# Fitting a nanobody to a GNAT acetyltransferase

An arginine stands on a helix of our target, a GNAT family N-acetyltransferase, offering a positive charge, hydrogen-bond donors and a long stem to lean against. Beside it, strands and loops present a mix of charged, aromatic and aliphatic side chains. The binder is a nanobody, and each trial changes the best design so far, called the parent. All structures and binding outcomes here are computational estimates, and none has been measured.

Target sequence: MTYALTHDHALRRFDLAQDGVPVAHALYEERGDRLAIYHTEVDRTLRGRGVGAELVSRVLDEVRSTGKSVIPACAYVRSFIADNPEYGDLVA

Starting nanobody: EVKLVESGGGLVQPGGSLRLSCAASGSTSSILVLGWYRQTPGKQRDLVADILSSGAAQYGDSVKGRFTISRDNTKNTVYLQMNSLKPEDTAVYYCYGMSEDIGEYWGQGTQVTVSS

The two are predicted to dock like this:
Amino acid sequence: MTYALTHDHALRRFDLAQDGVPVAHALYEERGDRLAIYHTEVDRTLRGRGVGAELVSRVLDEVRSTGKSVIPACAYVRSFIADNPEYGDLVA
Amino acid sequence: EVKLVESGGGLVQPGGSLRLSCAASGSTSSILVLGWYRQTPGKQRDLVADILSSGAAQYGDSVKGRFTISRDNTKNTVYLQMNSLKPEDTAVYYCYGMSEDIGEYWGQGTQVTVSS
């Protein structure tokens, strides 16, 4: 299995693909240097299989690499960061 | 500090409608998210709907197409129009808010009961 994240800056969206097939996405709004991630969605047939965690971890890794931070504006991202405190420094 | 006060709950027959309101007061200049969660006894609070100050709205799967969330930023008030109500919608509905500095706030809850 191979995951790839792409970032559509115009749509303010991250897309996760598995073996080239879209499986999840995240939506955000920009608040200065902060990305307010307000929605995550996983293909219904793949829910409960760790795809959401894969999506969010890759999104947060990319945010870190660009020097930006996040506002966890949806419950899934808030819960993910609570469970994975190594990303806590990104919350602004 | 932000205070959230809900209103509009009550008893309604299946197929009926209710409109919930929640007014935010206090240090409200930076409230990013306003919304509604609901809880039945013995279960966790579930997202019903929320809406960003920009107007971007999200809905739980079970209420899409029946509920509409809206927000008046000048009054710091969020509304939930609930149409085509079902017995399964019976719950305590809690207003939820999140500020841009990641402060979270909850209302006291308002009971919605859908029963013939």

Residues are numbered sequentially along each chain, without an antibody numbering scheme. That arginine is the target's Arg78, met at the start by the binder's Tyr37, Tyr96 and Glu104. The binder's CDR2 lies against the target's Glu29, Arg31, Tyr38 and His39, while CDR1 and CDR3 share a nonpolar patch around the target's Ile71.

## Trial 1: Q58E

Q58E loosens the predicted grip on the target. In the parent, Gln58 of CDR2 hydrogen-bonds to the target's His39. Glutamate keeps the shape but trades an amide for a negative charge that cannot donate a hydrogen bond. The variant has no reliable pose, so the cause of the loss is uncertain.

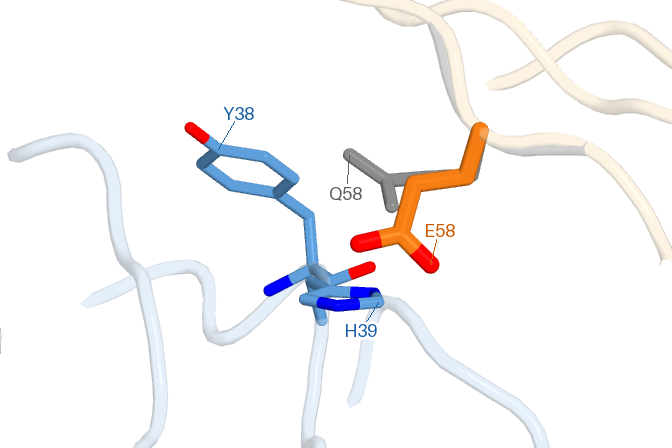
Q58E laid onto the parent's pose near Tyr38 and His39, with the old side chain gray, the new one orange and target residues blue. Only one of the repeated predictions is pictured each time, with dashes for its possible hydrogen bonds; the discussion ignores those that don't recur across predictions.

## Trial 2: L32I

With L32I, the binder is predicted to underperform the parent. Leu32 in CDR1 rests against the target's Ile71. Isoleucine is just as greasy but branches closer to the backbone, which may spoil the fit. The modelled complex is too uncertain to confirm that.

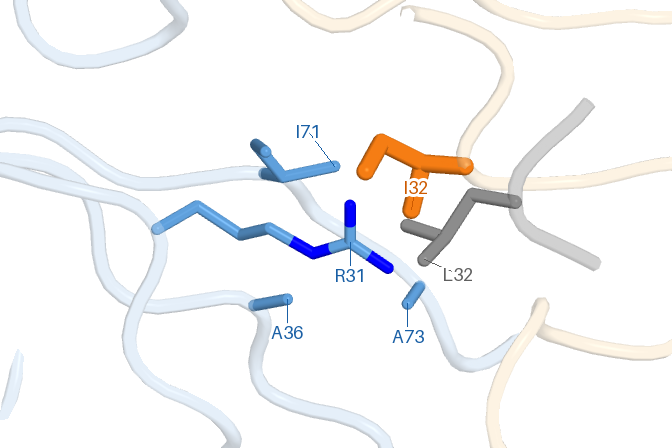
L32I with the target's Arg31, Ala36, Ile71 and Ala73.

## Trial 3: Y96W

For Y96W, computed binding is weaker than the parent's. Tyr96 in CDR3 both lies against the target's Arg78 and hydrogen-bonds to it. Tryptophan keeps an aromatic face but adds bulk and lacks the hydroxyl, and either could explain why the variant finds no convincing position.

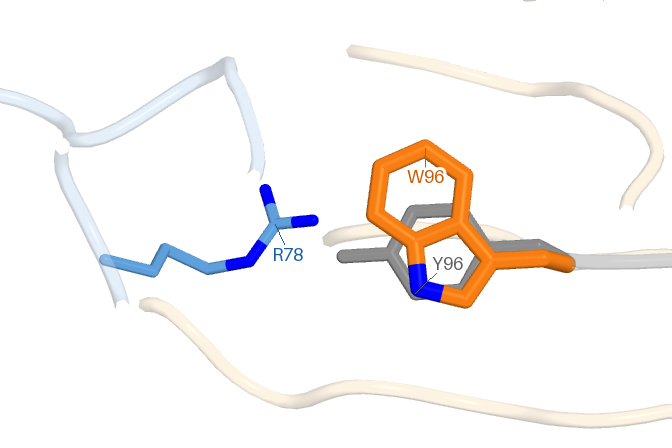
Y96W laid onto the parent's pose beside the target's Arg78.

## Trial 4: E104S

E104S brings a predicted loss of affinity. Glu104 in CDR3 forms a salt bridge with the target's Arg78, which short, neutral serine cannot reproduce. The new pose is unclear, but losing that charge pair is a plausible cause.

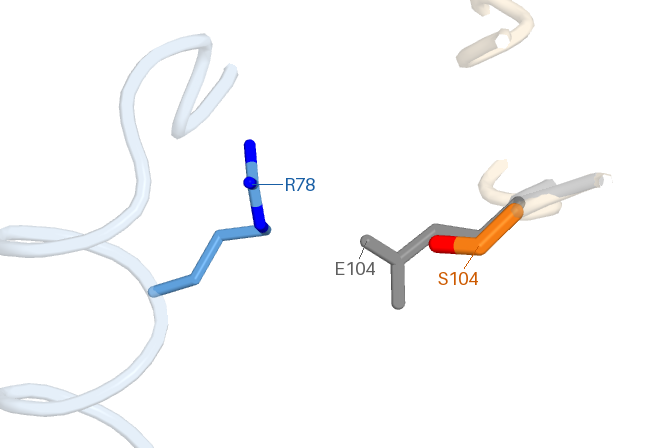
E104S laid onto the parent's pose beside the target's Arg78.

## Trial 5: Y96Q

Y96Q computes as negative for binding, and no dependable pose emerges. Glutamine could still hydrogen-bond, but it has no ring to lay against the target's Arg78. Together with the tryptophan result, this suggests that the site prefers tyrosine's combination of ring and hydroxyl.

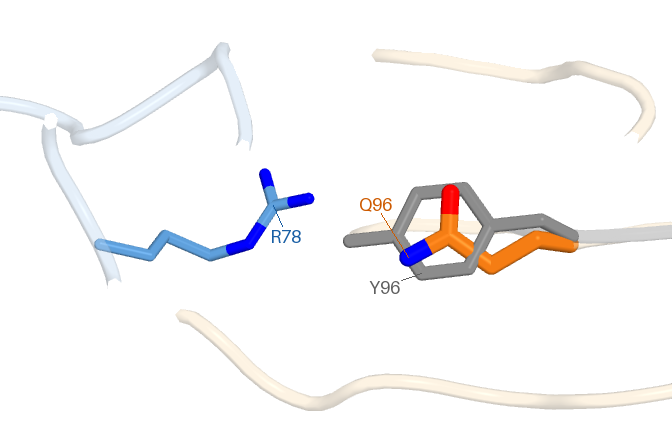
Y96Q laid onto the parent's pose next to the target's Arg78.

## Trial 6: Q58D

The modelled grip slackens with Q58D. Aspartate is shorter than glutamine and may fall short of the target's His39, though the binder's placement is too doubtful to tell. Neither acid helps at position 58 as a lone change to this parent.

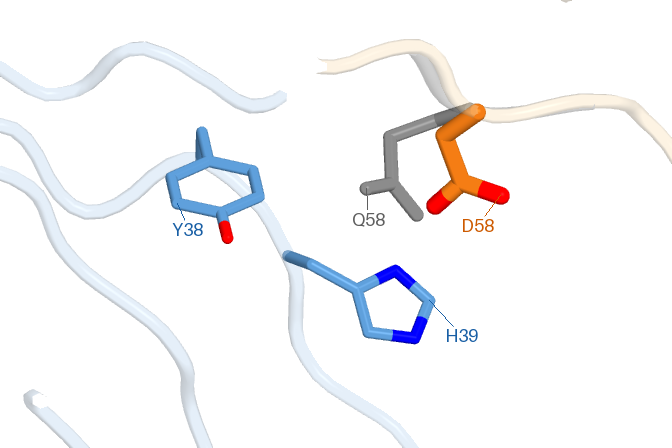
Q58D laid onto the parent's pose near the target's Tyr38 and His39.

## Trial 7: S54E

The S54E binder falls behind the parent in the prediction. Ser54 in CDR2 hydrogen-bonds to the target's Glu29, so the substitution swaps a donor for a like charge. Repulsion is the likely problem, although there is no trustworthy pose to show it.

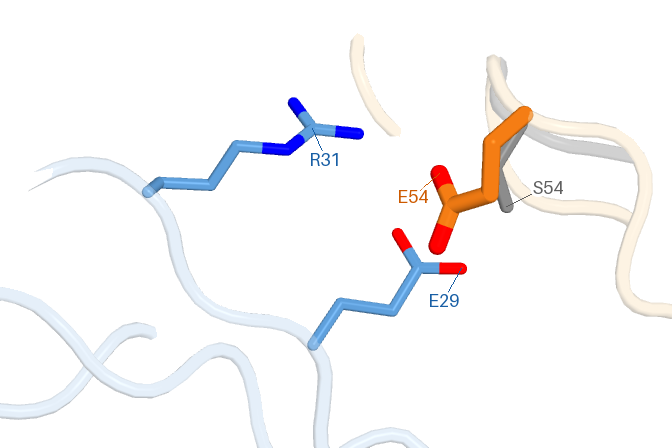
S54E laid onto the parent's pose near the target's Glu29 and Arg31.

## Trial 8: L32I, A57P and Q58F

Together, L32I, A57P and Q58F are expected to bind more weakly than the parent. L32I has already fared poorly alone, and phenylalanine cannot keep Gln58's hydrogen bond to the target's His39. Ala57 has no stable target contact, but proline could constrain the CDR2 backbone. The pose is unresolved, and the blame cannot be divided.

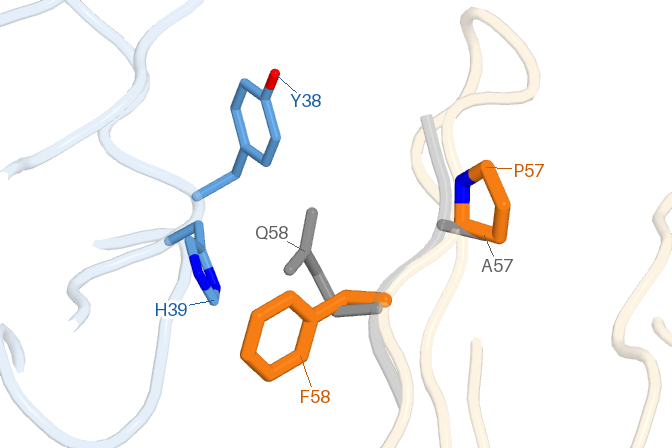
Q58F and A57P laid onto the parent's pose near the target's Tyr38 and His39.

## Trial 9: L52T

Predicted affinity drops with L52T. Leu52 in CDR2 nestles against the target's Glu29 and Tyr38. Threonine is smaller and more polar, so it probably covers the tyrosine ring less well. Its own contacts cannot be assigned with confidence.

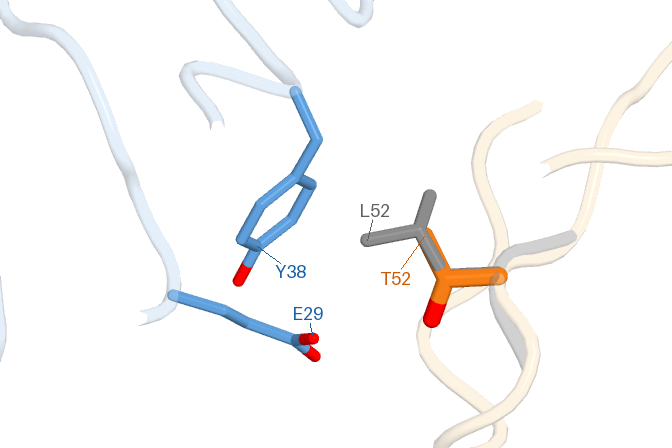
L52T laid onto the parent's pose near the target's Glu29 and Tyr38.

## Trial 10: L52I

L52I computes as positive for binding and becomes the new parent. Isoleucine touches the same target residues as leucine, Glu29 and Tyr38, so the contacts alone do not explain the gain. Since threonine also branches near the backbone and fared worse, the position seems to need nonpolar bulk, with isoleucine perhaps the snugger shape.

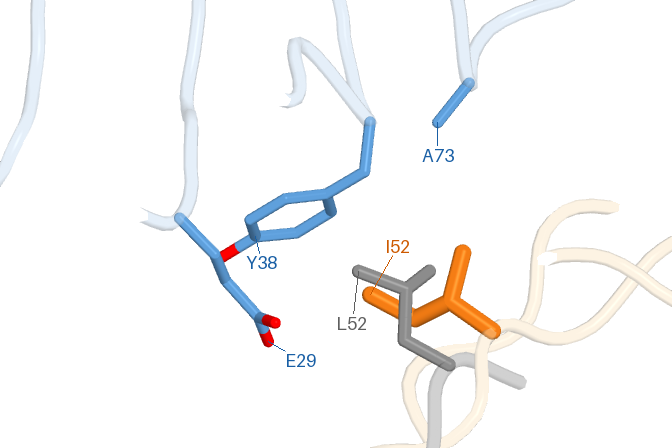
L52I with the target's Glu29, Tyr38 and Ala73.

## Trial 11: E100L

E100L loosens the predicted grip sharply. Glu100 in CDR3 forms salt bridges with the target's Arg31 and Arg34, along with a backbone hydrogen bond to Arg34. Leucine offers those arginines no countercharge, and the model can no longer place the binder reliably. This acid looks like an anchor.

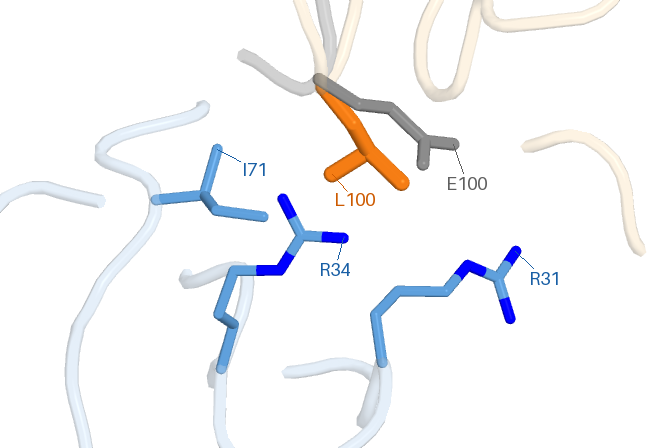
E100L with the target's Arg31, Arg34 and Ile71.

## Trial 12: V33M, S53Y and E104A

With V33M, S53Y and E104A, the binder is predicted to do far worse than the parent. Val33 in CDR1 sits against the target's Ala73, and Ser53 in CDR2 hydrogen-bonds to Arg31, so larger residues could crowd both spots. Glu104 only grazes the target's Arg78 in this parent. No credible pose emerges, and no single substitution can be blamed.

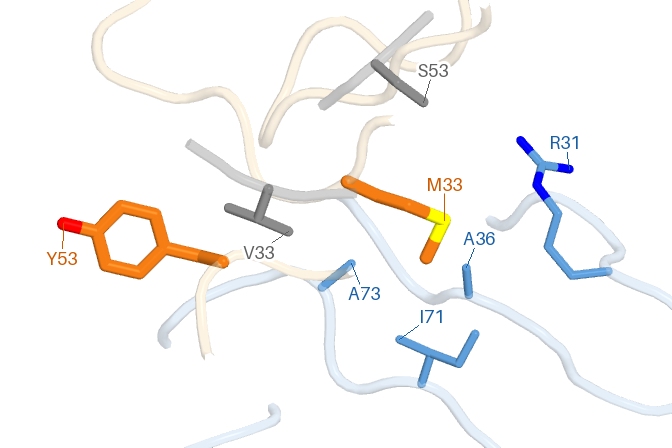
V33M and S53Y with the target's Arg31, Ala36, Ile71 and Ala73.

## Trial 13: S54Y, Y96R and I102K

For S54Y, Y96R and I102K, computed binding is much weaker than the parent's. Tyrosine replaces the small serine that bonds to the target's Glu29, and arginine brings a like charge toward Arg78. Lysine puts a charge where Ile102 of CDR3 fits among the target's Ile71, Val91 and Ala92. Any of these could contribute, and the complex is too ill-defined to say more.

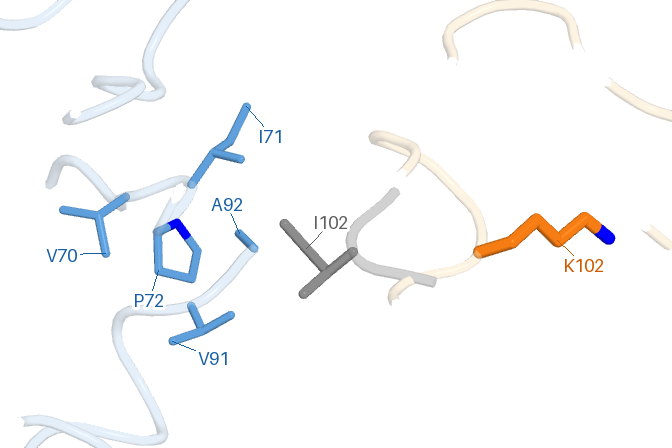
I102K laid onto the parent's pose among the target's Val70, Ile71, Pro72, Val91 and Ala92.

## Trial 14: D50E, S54I and Q58E

D50E, S54I and Q58E bring a large gain in predicted affinity, and all three are carried forward. Asp50 in CDR2 only brushes the target's Ala73 and Arg78. Glutamate, one carbon longer, forms a salt bridge with Arg78 and a hydrogen bond to the backbone of Ala75. Ile54 gives up serine's hydrogen bond to the target's Glu29 and instead leans on Glu29 and Tyr38.

Glu58 loses glutamine's hydrogen bond and close contact with the target's His39, keeping only glancing contacts in that area. Elsewhere, the target's Ala73 gains the binder's Leu32 as a partner and loses Met98. The new bonds at position 50 are an appealing explanation, but no variant isolates them. Q58E was unfavorable alone, so it may be a passenger or may suit its new surroundings.

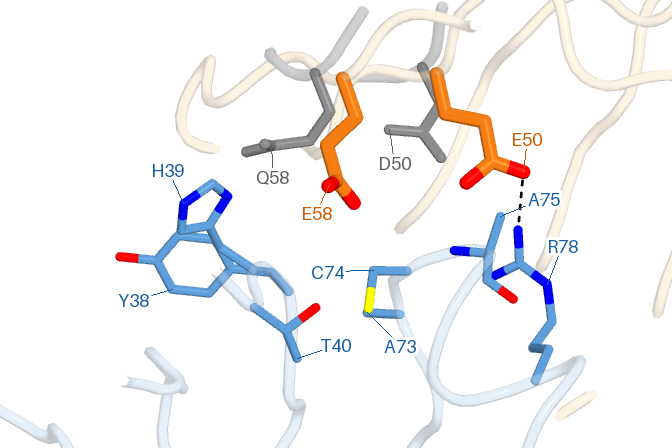
Q58E and D50E with the target's Tyr38, His39, Thr40, Ala73, Cys74, Ala75 and Arg78.

## Trial 15: V33Y, E50F and Y96Q

The combination of V33Y, E50F and Y96Q computes as strongly negative for binding. Phenylalanine cannot make Glu50's bonds to the target's Ala75 and Arg78, and glutamine removes the ring that Tyr96 lays against that same arginine. Tyr33 adds bulk where valine meets the target's Ala73. Stripping Arg78 of partners may matter, but the pose is unreliable and the effects are entangled.

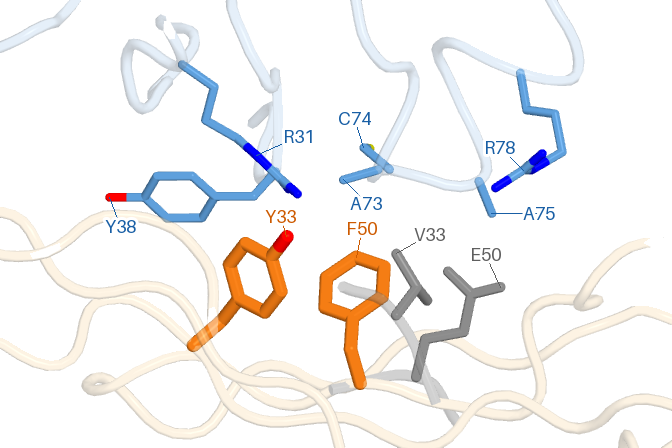
E50F and V33Y with the target's Arg31, Tyr38, Ala73, Cys74, Ala75 and Arg78.

## Trial 16: S53D

S53D tightens the predicted grip and joins the parent. By now Ser53 makes only faint contact with the target's Arg31, and aspartate turns this into a salt bridge, the likely source of the gain. The binder's Leu32 also regains contact with the target's Ile71, and its Glu50 settles against Cys74. Compare S54E: neighboring binder positions face opposite charges, which may be why an acid suits one and not the other.

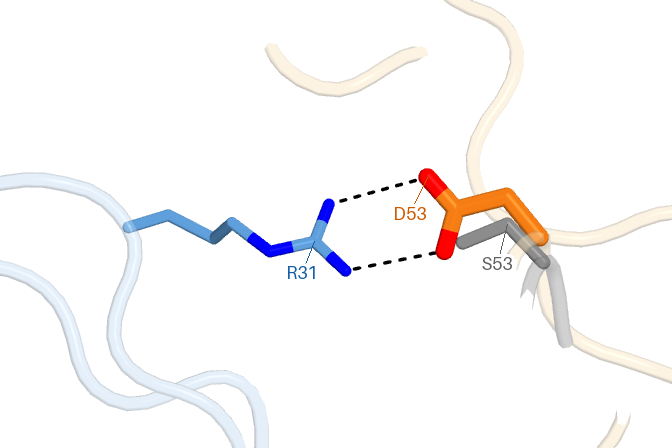
S53D with the target's Arg31.

## Trial 17: I54G

The I54G binder is predicted to underperform the parent, so isoleucine stays. Ile54 rests against the target's Glu29, whereas glycine makes no lasting target contact. The lost packing probably explains the result, and a more flexible CDR2 may add to it.

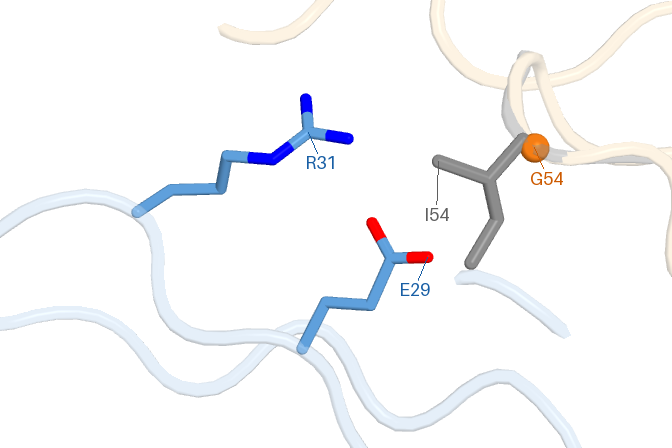
I54G with the target's Glu29 and Arg31.

## The final design

The best design comes from trial 16 and carries D50E, L52I, S53D, S54I and Q58E, all in CDR2. It is predicted to bind far better than the start, with a confidently modelled interface in which Glu58 now lies against the target's His39 and hydrogen-bonds to it.

Final nanobody: EVKLVESGGGLVQPGGSLRLSCAASGSTSSILVLGWYRQTPGKQRDLVAEIIDIGAAEYGDSVKGRFTISRDNTKNTVYLQMNSLKPEDTAVYYCYGMSEDIGEYWGQGTQVTVSS

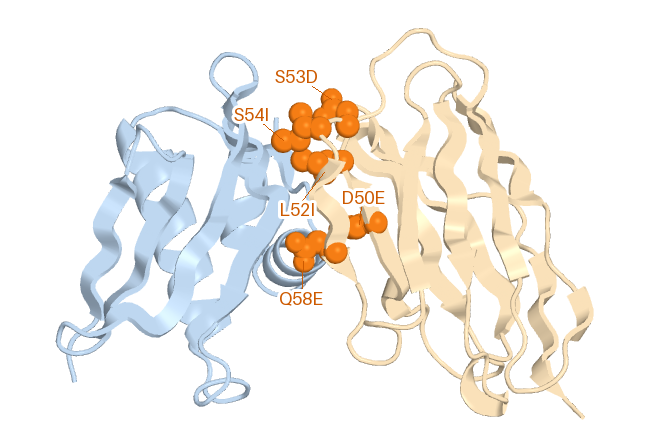
The whole final complex, with the target pale blue, the binder pale orange and side chains that differ from the start as orange spheres.

## What this target wants

The predictions favor acids that reach the target's arginines: Glu50 for Arg78, Asp53 for Arg31, and Glu100 for Arg31 and Arg34. Around Arg78 they also favor keeping the binder's Tyr96, which outperforms both tryptophan and glutamine, alongside the untested framework Tyr37. Glu58 is compatible with the target's His39 in the final design but shows no benefit of its own.

Between these polar contacts, the models favor aliphatic side chains. The binder's Ile52 and Ile54 cover the target's Tyr38 and Glu29, its Leu32 and Val33 meet the Ile71 and Ala73 patch, and its Ile102 fits against Ile71, Val91 and Ala92.

The predictions argue against removing the charge at binder position 100, placing an acid or glycine at 54, putting a small polar residue at 52, or swapping Leu32 for isoleucine. Bulky residues at 33, 50 and 53, and positive charges at 96 and 102, also look risky, though they were tried only in combinations.